A nanobody against ribosomal protein bS20

The surface our binder covers is made mainly of two helical stretches and the short loop between them, where several alanines lie among charged side chains. It belongs to small ribosomal subunit protein bS20 from Chelativorans sp.

Here is the target: MANTTSAKKAVRKIARRTAINKTRRSRVRTYVRKVEEAIASGDKGAAEAALKAAQPELMRAATRGVLHKNTAARKVSRLARRVKTLNA

And here is the starting nanobody, 123 residues long: EVQLLESGGGEVQPGGSLRLSCAASGFTISNYFMSWYRQAPGKQREWVSTISIRGITIYAESVKGRFTISRDNAKNTLYLQMSSLRAEDTAVYYCAKRDRYYEYGRVRYSTYWGQGTLVTVKP

The predicted pose of the binder on its target:
């Protein structure tokens, strides 16, 4: 029941936060997709550039609680390993 | 027969713009990863930009924000729009077709290079 001023304010705050977090998750997915596409191209330069851009975005998402810090670190580590195995 | 023909190079003043074109024949460019590379005198060939099969674009840090890779599938042509050009952008620019294939269960890559087009940015 949202009949009080405080309850109505809480509902609006939750809705706004939910929308912001959806945008933040979408941004993370976009950066990760760029790394995956660059790896698929076989172009180490492209993969290194895409990962360099994605790493701070993954860490920022973890700081913001959009994903767990261990998940972000593992994803960065696994992407970095794949990039390292590409021929120059 | 696969052919890549670059054009649009030339001399330009610092801060200027050029658009490079790469006319492709013998294959459909949207089915492949396509890239631009460049080689300055006395230096190794370096990656500039890639457009994926799905149209995702990726740029080297040195050109991000100044160069735009694109393609026109109807004309089977790859483009590199260059702006805010600097002396360090002087190089021969190459169009590249990247193939990914499997051989004995291993992922392999092959690259076909165009002949290149010279871009000179005057000091």

Every structure here is a model, and every effect on binding comes from a computed interface score rather than an experiment. Numbering is sequential along each chain, with no antibody scheme. Each step mutates the incumbent, the best binder so far.

At the start, the binder's CDR2 lies along the target helix carrying Glu37 and Ala38. Framework residues Tyr37 and Trp47 hydrogen-bond to the target's loop residue Asp43, while CDR1 and CDR3 cover the residues leading up to it.

We begin with S52E/I58T in CDR2, which is far inferior by the score. Ser52 had hydrogen-bonded to target Glu37, and Ile58 had rested on target Ala38; now the binder cannot be placed reliably. Repulsion between glutamates is plausible, though the smaller, polar threonine may share the blame.

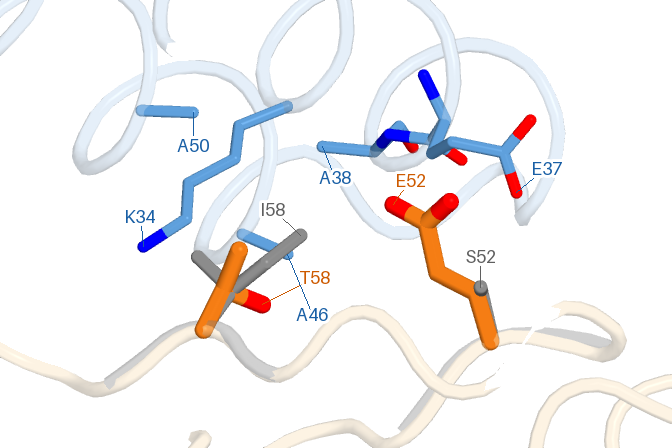
S52E/I58T laid onto the earlier pose near target Glu37 and Ala38, with old side chains gray, new ones orange and target residues blue. In every panel, a dashed line is a polar contact in that particular model; the description keeps to bonds found in a majority of the models.

R100E/V107P, in CDR3, is predicted to impair binding. Arg100 leans on target Ala40, which glutamate only grazes, and position 107 has no lasting contact either way. The charge reversal or proline's constraint on the loop could be responsible.

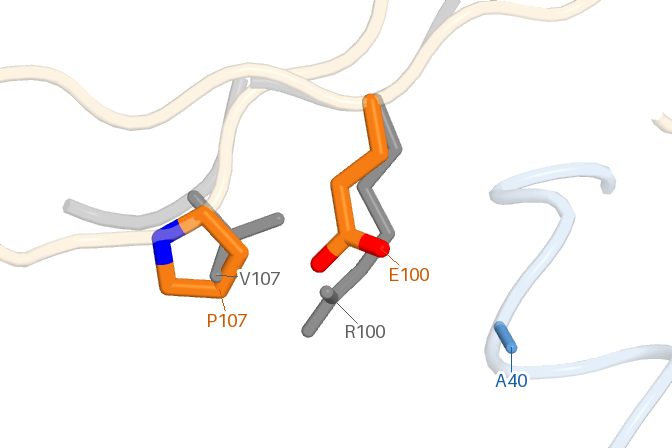
R100E/V107P with target Ala40.

F33Y, in CDR1, is predicted to be harmless. The ring stays against target Ala40 and Ser41, and its new hydroxyl hydrogen-bonds to target Glu37. That bond brings no evident gain, so the starting design remains the incumbent.

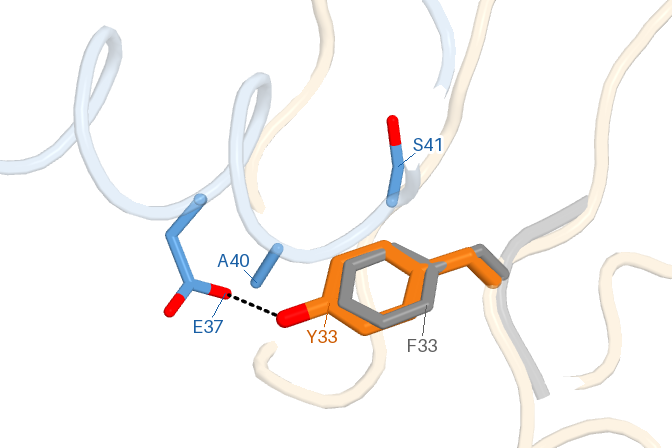
F33Y with target Glu37, Ala40 and Ser41.

With I58M, the modelled interface improves. The longer, flexible methionine keeps target Ala38 and also reaches Glu37. Elsewhere, the binder's Arg98 gains a salt bridge to target Asp43 while Trp47 loses its hydrogen bond there, so the benefit may involve a wider resettling. We carry Met58 forward.

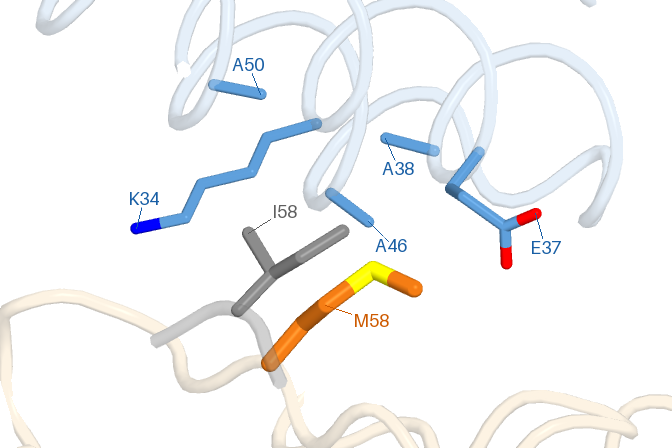
I58M near target Glu37 and Ala38.

T50V/R98K leaves the score essentially unchanged and is not kept. In CDR2, valine gives up Thr50's hydrogen bond to target Asp43, while in CDR3 lysine preserves the salt bridge to it. Keeping that charge pair may be why the two mutations are tolerated.

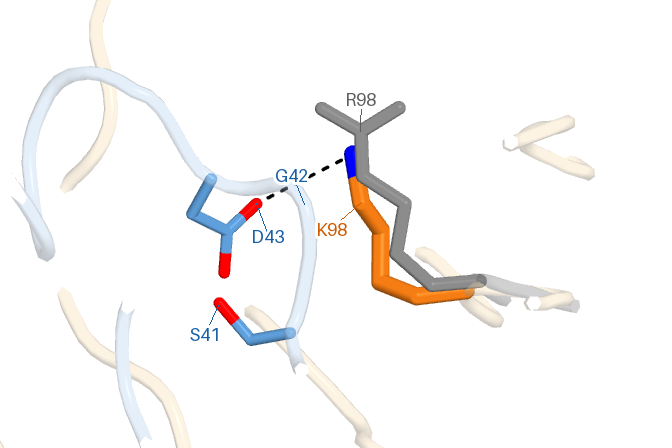
R98K with target Ser41, Gly42 and Asp43.

The F33Y/R100E variant is predicted to bind more weakly. Tyr33 again bonds to target Glu37, position 100 only brushes Ala40 before and after, and the binder's Tyr109 loses target Leu86. Since F33Y alone was neutral earlier, suspicion falls on the glutamate.

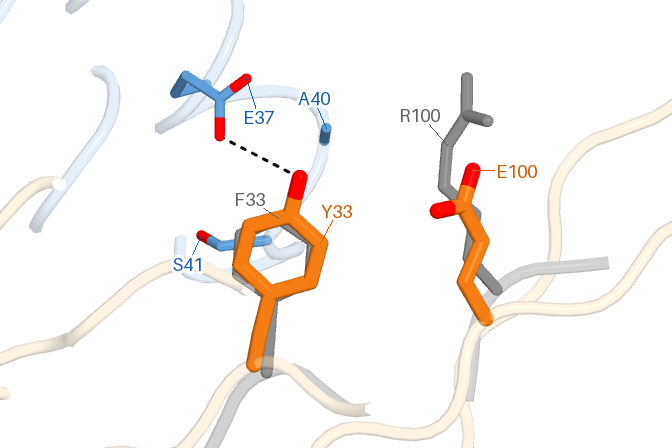
F33Y/R100E with target Glu37, Ala40 and Ser41.

R98M is predicted to be very harmful. Methionine offers length without charge, so it cannot replace the salt bridge to target Asp43, and no dependable binding arrangement emerges. This single mutation suggests that the positive charge matters.

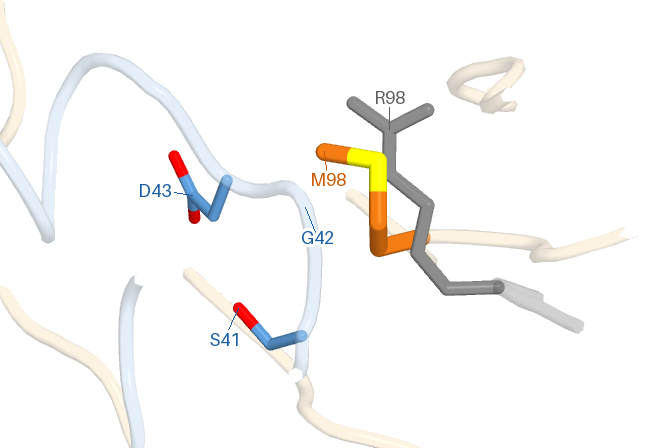
R98M with target Ser41, Gly42 and Asp43.

Under T50K/M58Y, the modelled interface deteriorates sharply. Thr50 had bonded to target Asp43 and Met58 had covered Glu37 and Ala38, but the variant's placement is uncertain. Two bulkier residues may crowd this area, though we cannot separate their effects.

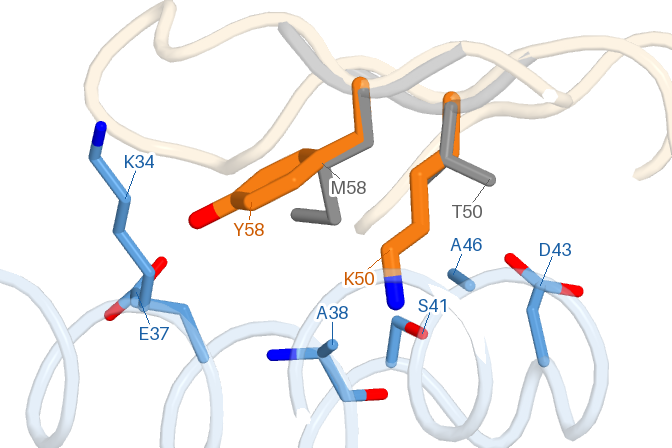
T50K/M58Y laid onto the earlier pose, near target Glu37, Ala38 and Asp43.

T50H/I56Y, also in CDR2, is inferior by the score. Where Ile56 touched only target Glu37, tyrosine adds Lys34 and a hydrogen bond to Arg33. His50, however, sits against target Ala46 without threonine's bond to Asp43. Since valine also lacked that bond, added bulk may be the better explanation.

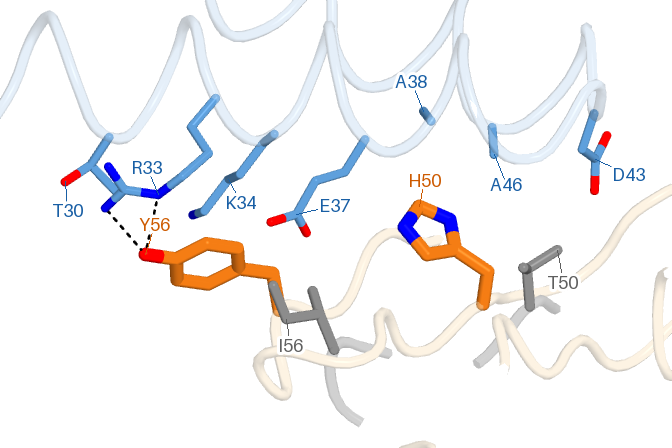
T50H/I56Y near target Arg33, Lys34, Glu37, Asp43 and Ala46.

F33Y/M58F is predicted to improve binding, and it becomes the incumbent. Phe58 gives up target Glu37 but spreads across Lys34, Ala38, Ala46 and Ala50, spanning both helices. Alanines leave room for a flat, hydrophobic ring, making this the likelier source of the gain, as Tyr33 simply keeps its old neighbours.

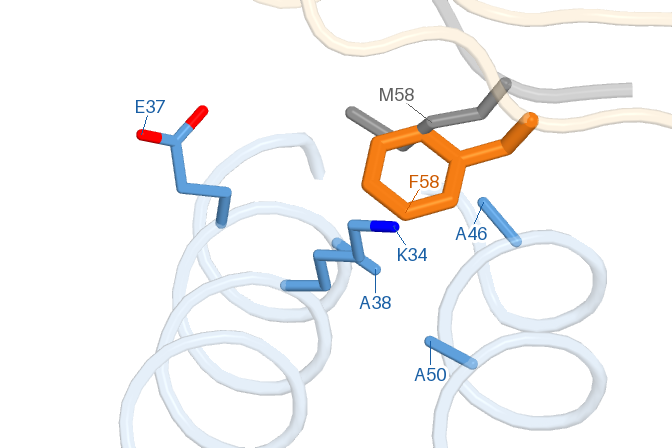
M58F near target Lys34, Ala38, Ala46 and Ala50.

Y104G makes no appreciable difference to the score and is set aside. Neither residue at this CDR3 position holds a contact with the target, which may be why the ring is dispensable.

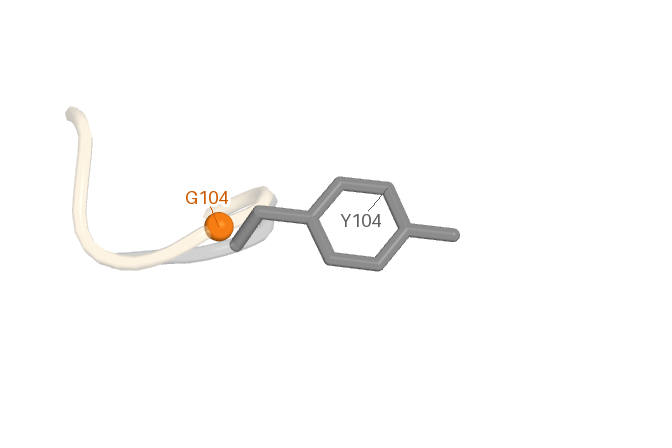
Y104G, with no target residue near enough to draw.

Y33F/Y104D is predicted to be harmless, and the incumbent stands. Phe33 retains target Ala40 and Ser41 and also touches Glu37, while Asp104 stays off the interface. The hydroxyl at 33 seems optional, which supports our reading of Phe58.

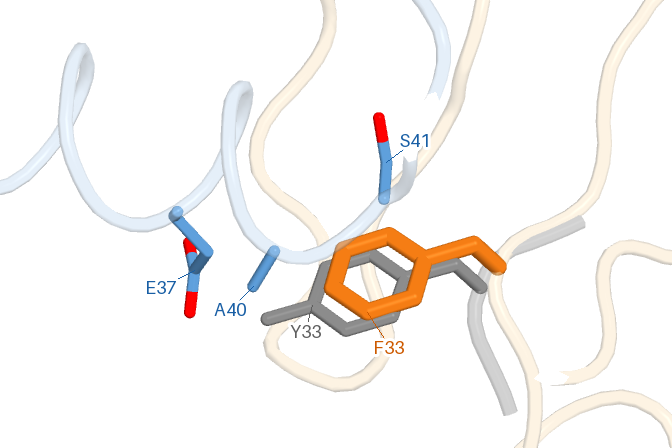
Y33F with target Glu37, Ala40 and Ser41.

With F58I/S110T, the modelled interface deteriorates. Isoleucine holds target Ala38 and Ala46 but loses Lys34 and Ala50. Position 110 in CDR3 makes no consistent contact, so the reduced coverage at 58 is the probable cause.

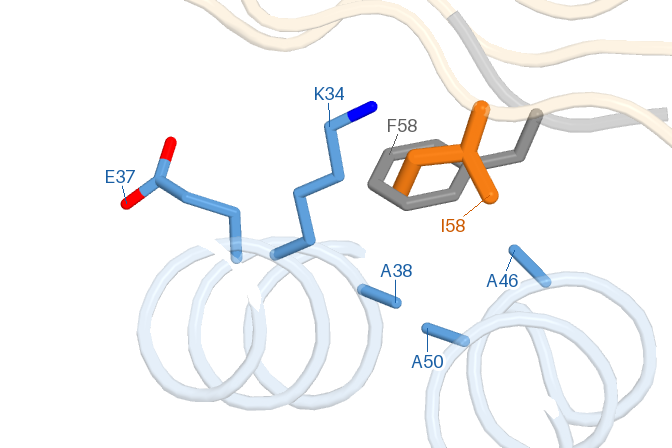
F58I near target Lys34, Ala38, Ala46 and Ala50.

The N31T/T111I variant is predicted to bind more tightly, and we keep both mutations. Neither position, in CDR1 and CDR3 respectively, steadily touches the target before or after. The binder even loses Arg98's hydrogen bond to the target's Ser41 backbone, so the contacts do not explain this result.

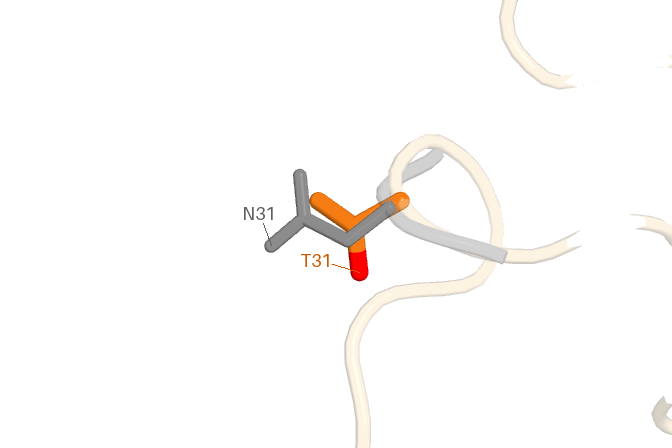
N31T, with no target residue close enough to show.

Y33R/I56P is predicted to impair binding severely. Tyr33 had covered target Ala40 and Ser41, and Ile56 had met Lys34; the variant finds no convincing position. Replacing a ring with a charge could spoil the packing, and proline could distort CDR2.

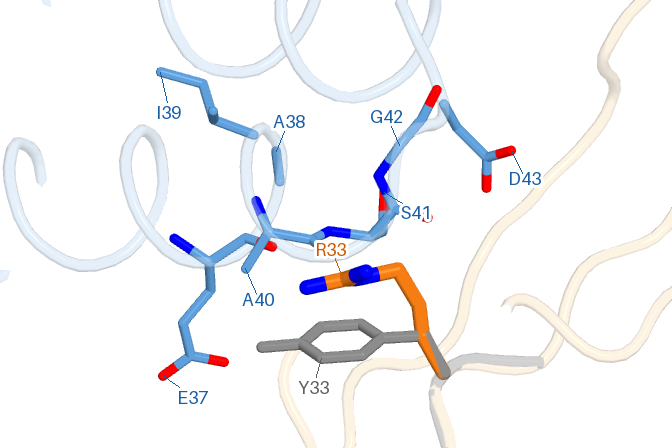
Y33R laid onto the earlier pose, near target Ala40 and Ser41.

F58I/R98K is far inferior by the score. Ile58 again loses target Lys34 and Ala50, while Lys98 keeps the Asp43 salt bridge but lacks arginine's packing against Gly42 and Asp43. Lysine was tolerated earlier in a different setting, so perhaps charge alone is insufficient once packing suffers at both sites.

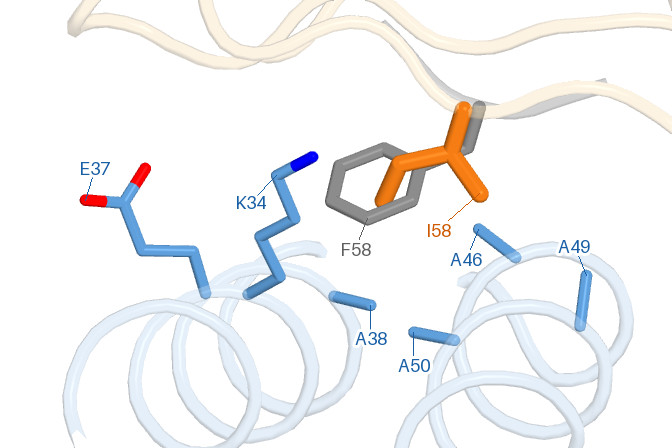
F58I beside target Lys34, Ala38, Ala46, Ala49 and Ala50.

I56M/R98L is predicted to be very harmful. Ile56 had touched target Lys34 and Arg98 had paired with Asp43, but now no trustworthy complex emerges. Leucine removes the charge at 98, as methodine did, which probably matters more than the change at 56.

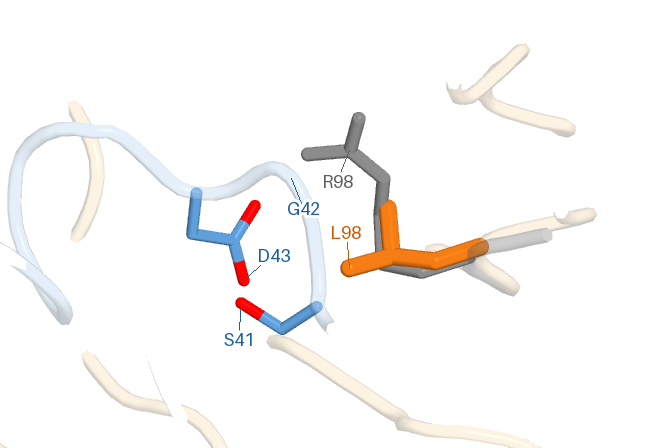
R98L laid onto the earlier pose, with target Ser41, Gly42 and Asp43.

The Y33S/Y109D variant is predicted to bind more weakly. Ser33 keeps target Ser41 but loses Ala40. In CDR3, Tyr109 had bonded to the target's Ile39 backbone and covered Ala40, Ser41, Gly42 and Leu86; aspartate offers only a hydrogen bond to target Asn87. The binder's Arg98 also loses its salt bridge, so removing the rings may loosen the hold on the whole loop.

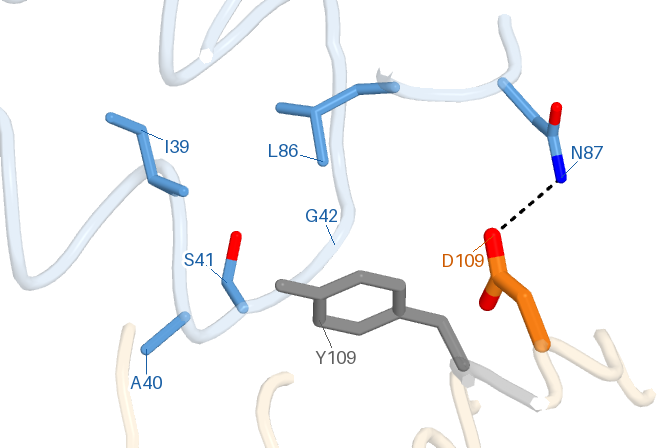
Y109D near target Ile39, Gly42, Leu86 and Asn87.

With R54L/F58L, the modelled interface deteriorates greatly. In CDR2, Arg54 sits near the like-charged target Arg33 but forms a salt bridge with Glu37, which leucine scarcely reaches. Leu58 keeps target Lys34 and Ala38 while losing Ala46 and Ala50 on the second helix. Both losses may contribute.

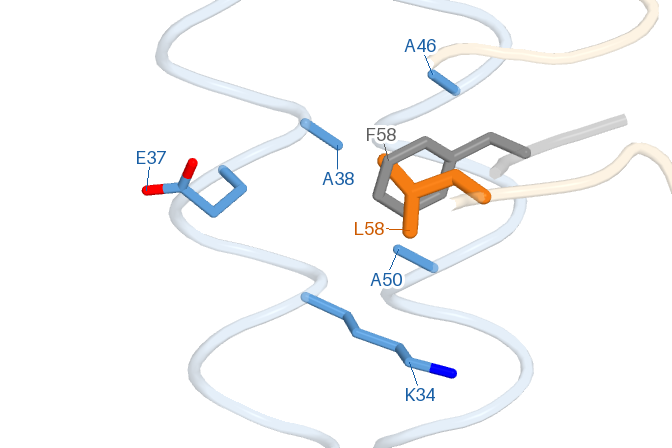
F58L near target Lys34, Ala38, Ala46 and Ala50.

The best design overall carries N31T/F33Y/I58F/T111I. It is far superior to the start by the score, and its interface is predicted with confidence.

Its sequence is: EVQLLESGGGEVQPGGSLRLSCAASGFTISTYYMSWYRQAPGKQREWVSTISIRGITFYAESVKGRFTISRDNAKNTLYLQMSSLRAEDTAVYYCAKRDRYYEYGRVRYSIYWGQGTLVTVKP

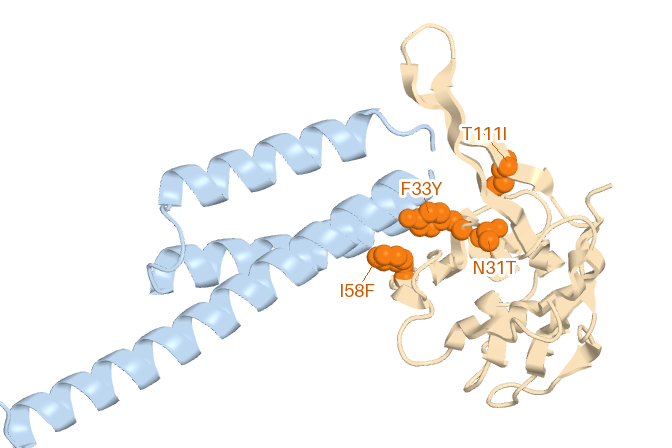
The whole final complex, with the target pale blue, the binder pale orange and side chains that differ from the start as orange spheres.

So what does this target want? The predictions favor a positive side chain at binder position 98, preferably arginine, facing target Asp43, which also takes hydrogen bonds from the binder's Ser35, Tyr37 and Thr50. At 58 they favor a broad hydrophobic side chain, with phenylalanine covering the alanines of both helices. On the less direct evidence of paired mutations, they also favor rings at binder positions 33 and 109 over target Ala40 and Ser41, and arginine at 54 opposite target Glu37. The binder's Thr31 and Ile111 score well together for reasons we cannot see.

The clearest thing to avoid is an uncharged residue at 98. The paired steps also caution against bulk at 50, glutamate at 52 or 100, proline at 56 and shorter side chains at 58. An extra hydrogen bond alone need not help: these models favor broad packing alongside an intact charge pair at the target's loop.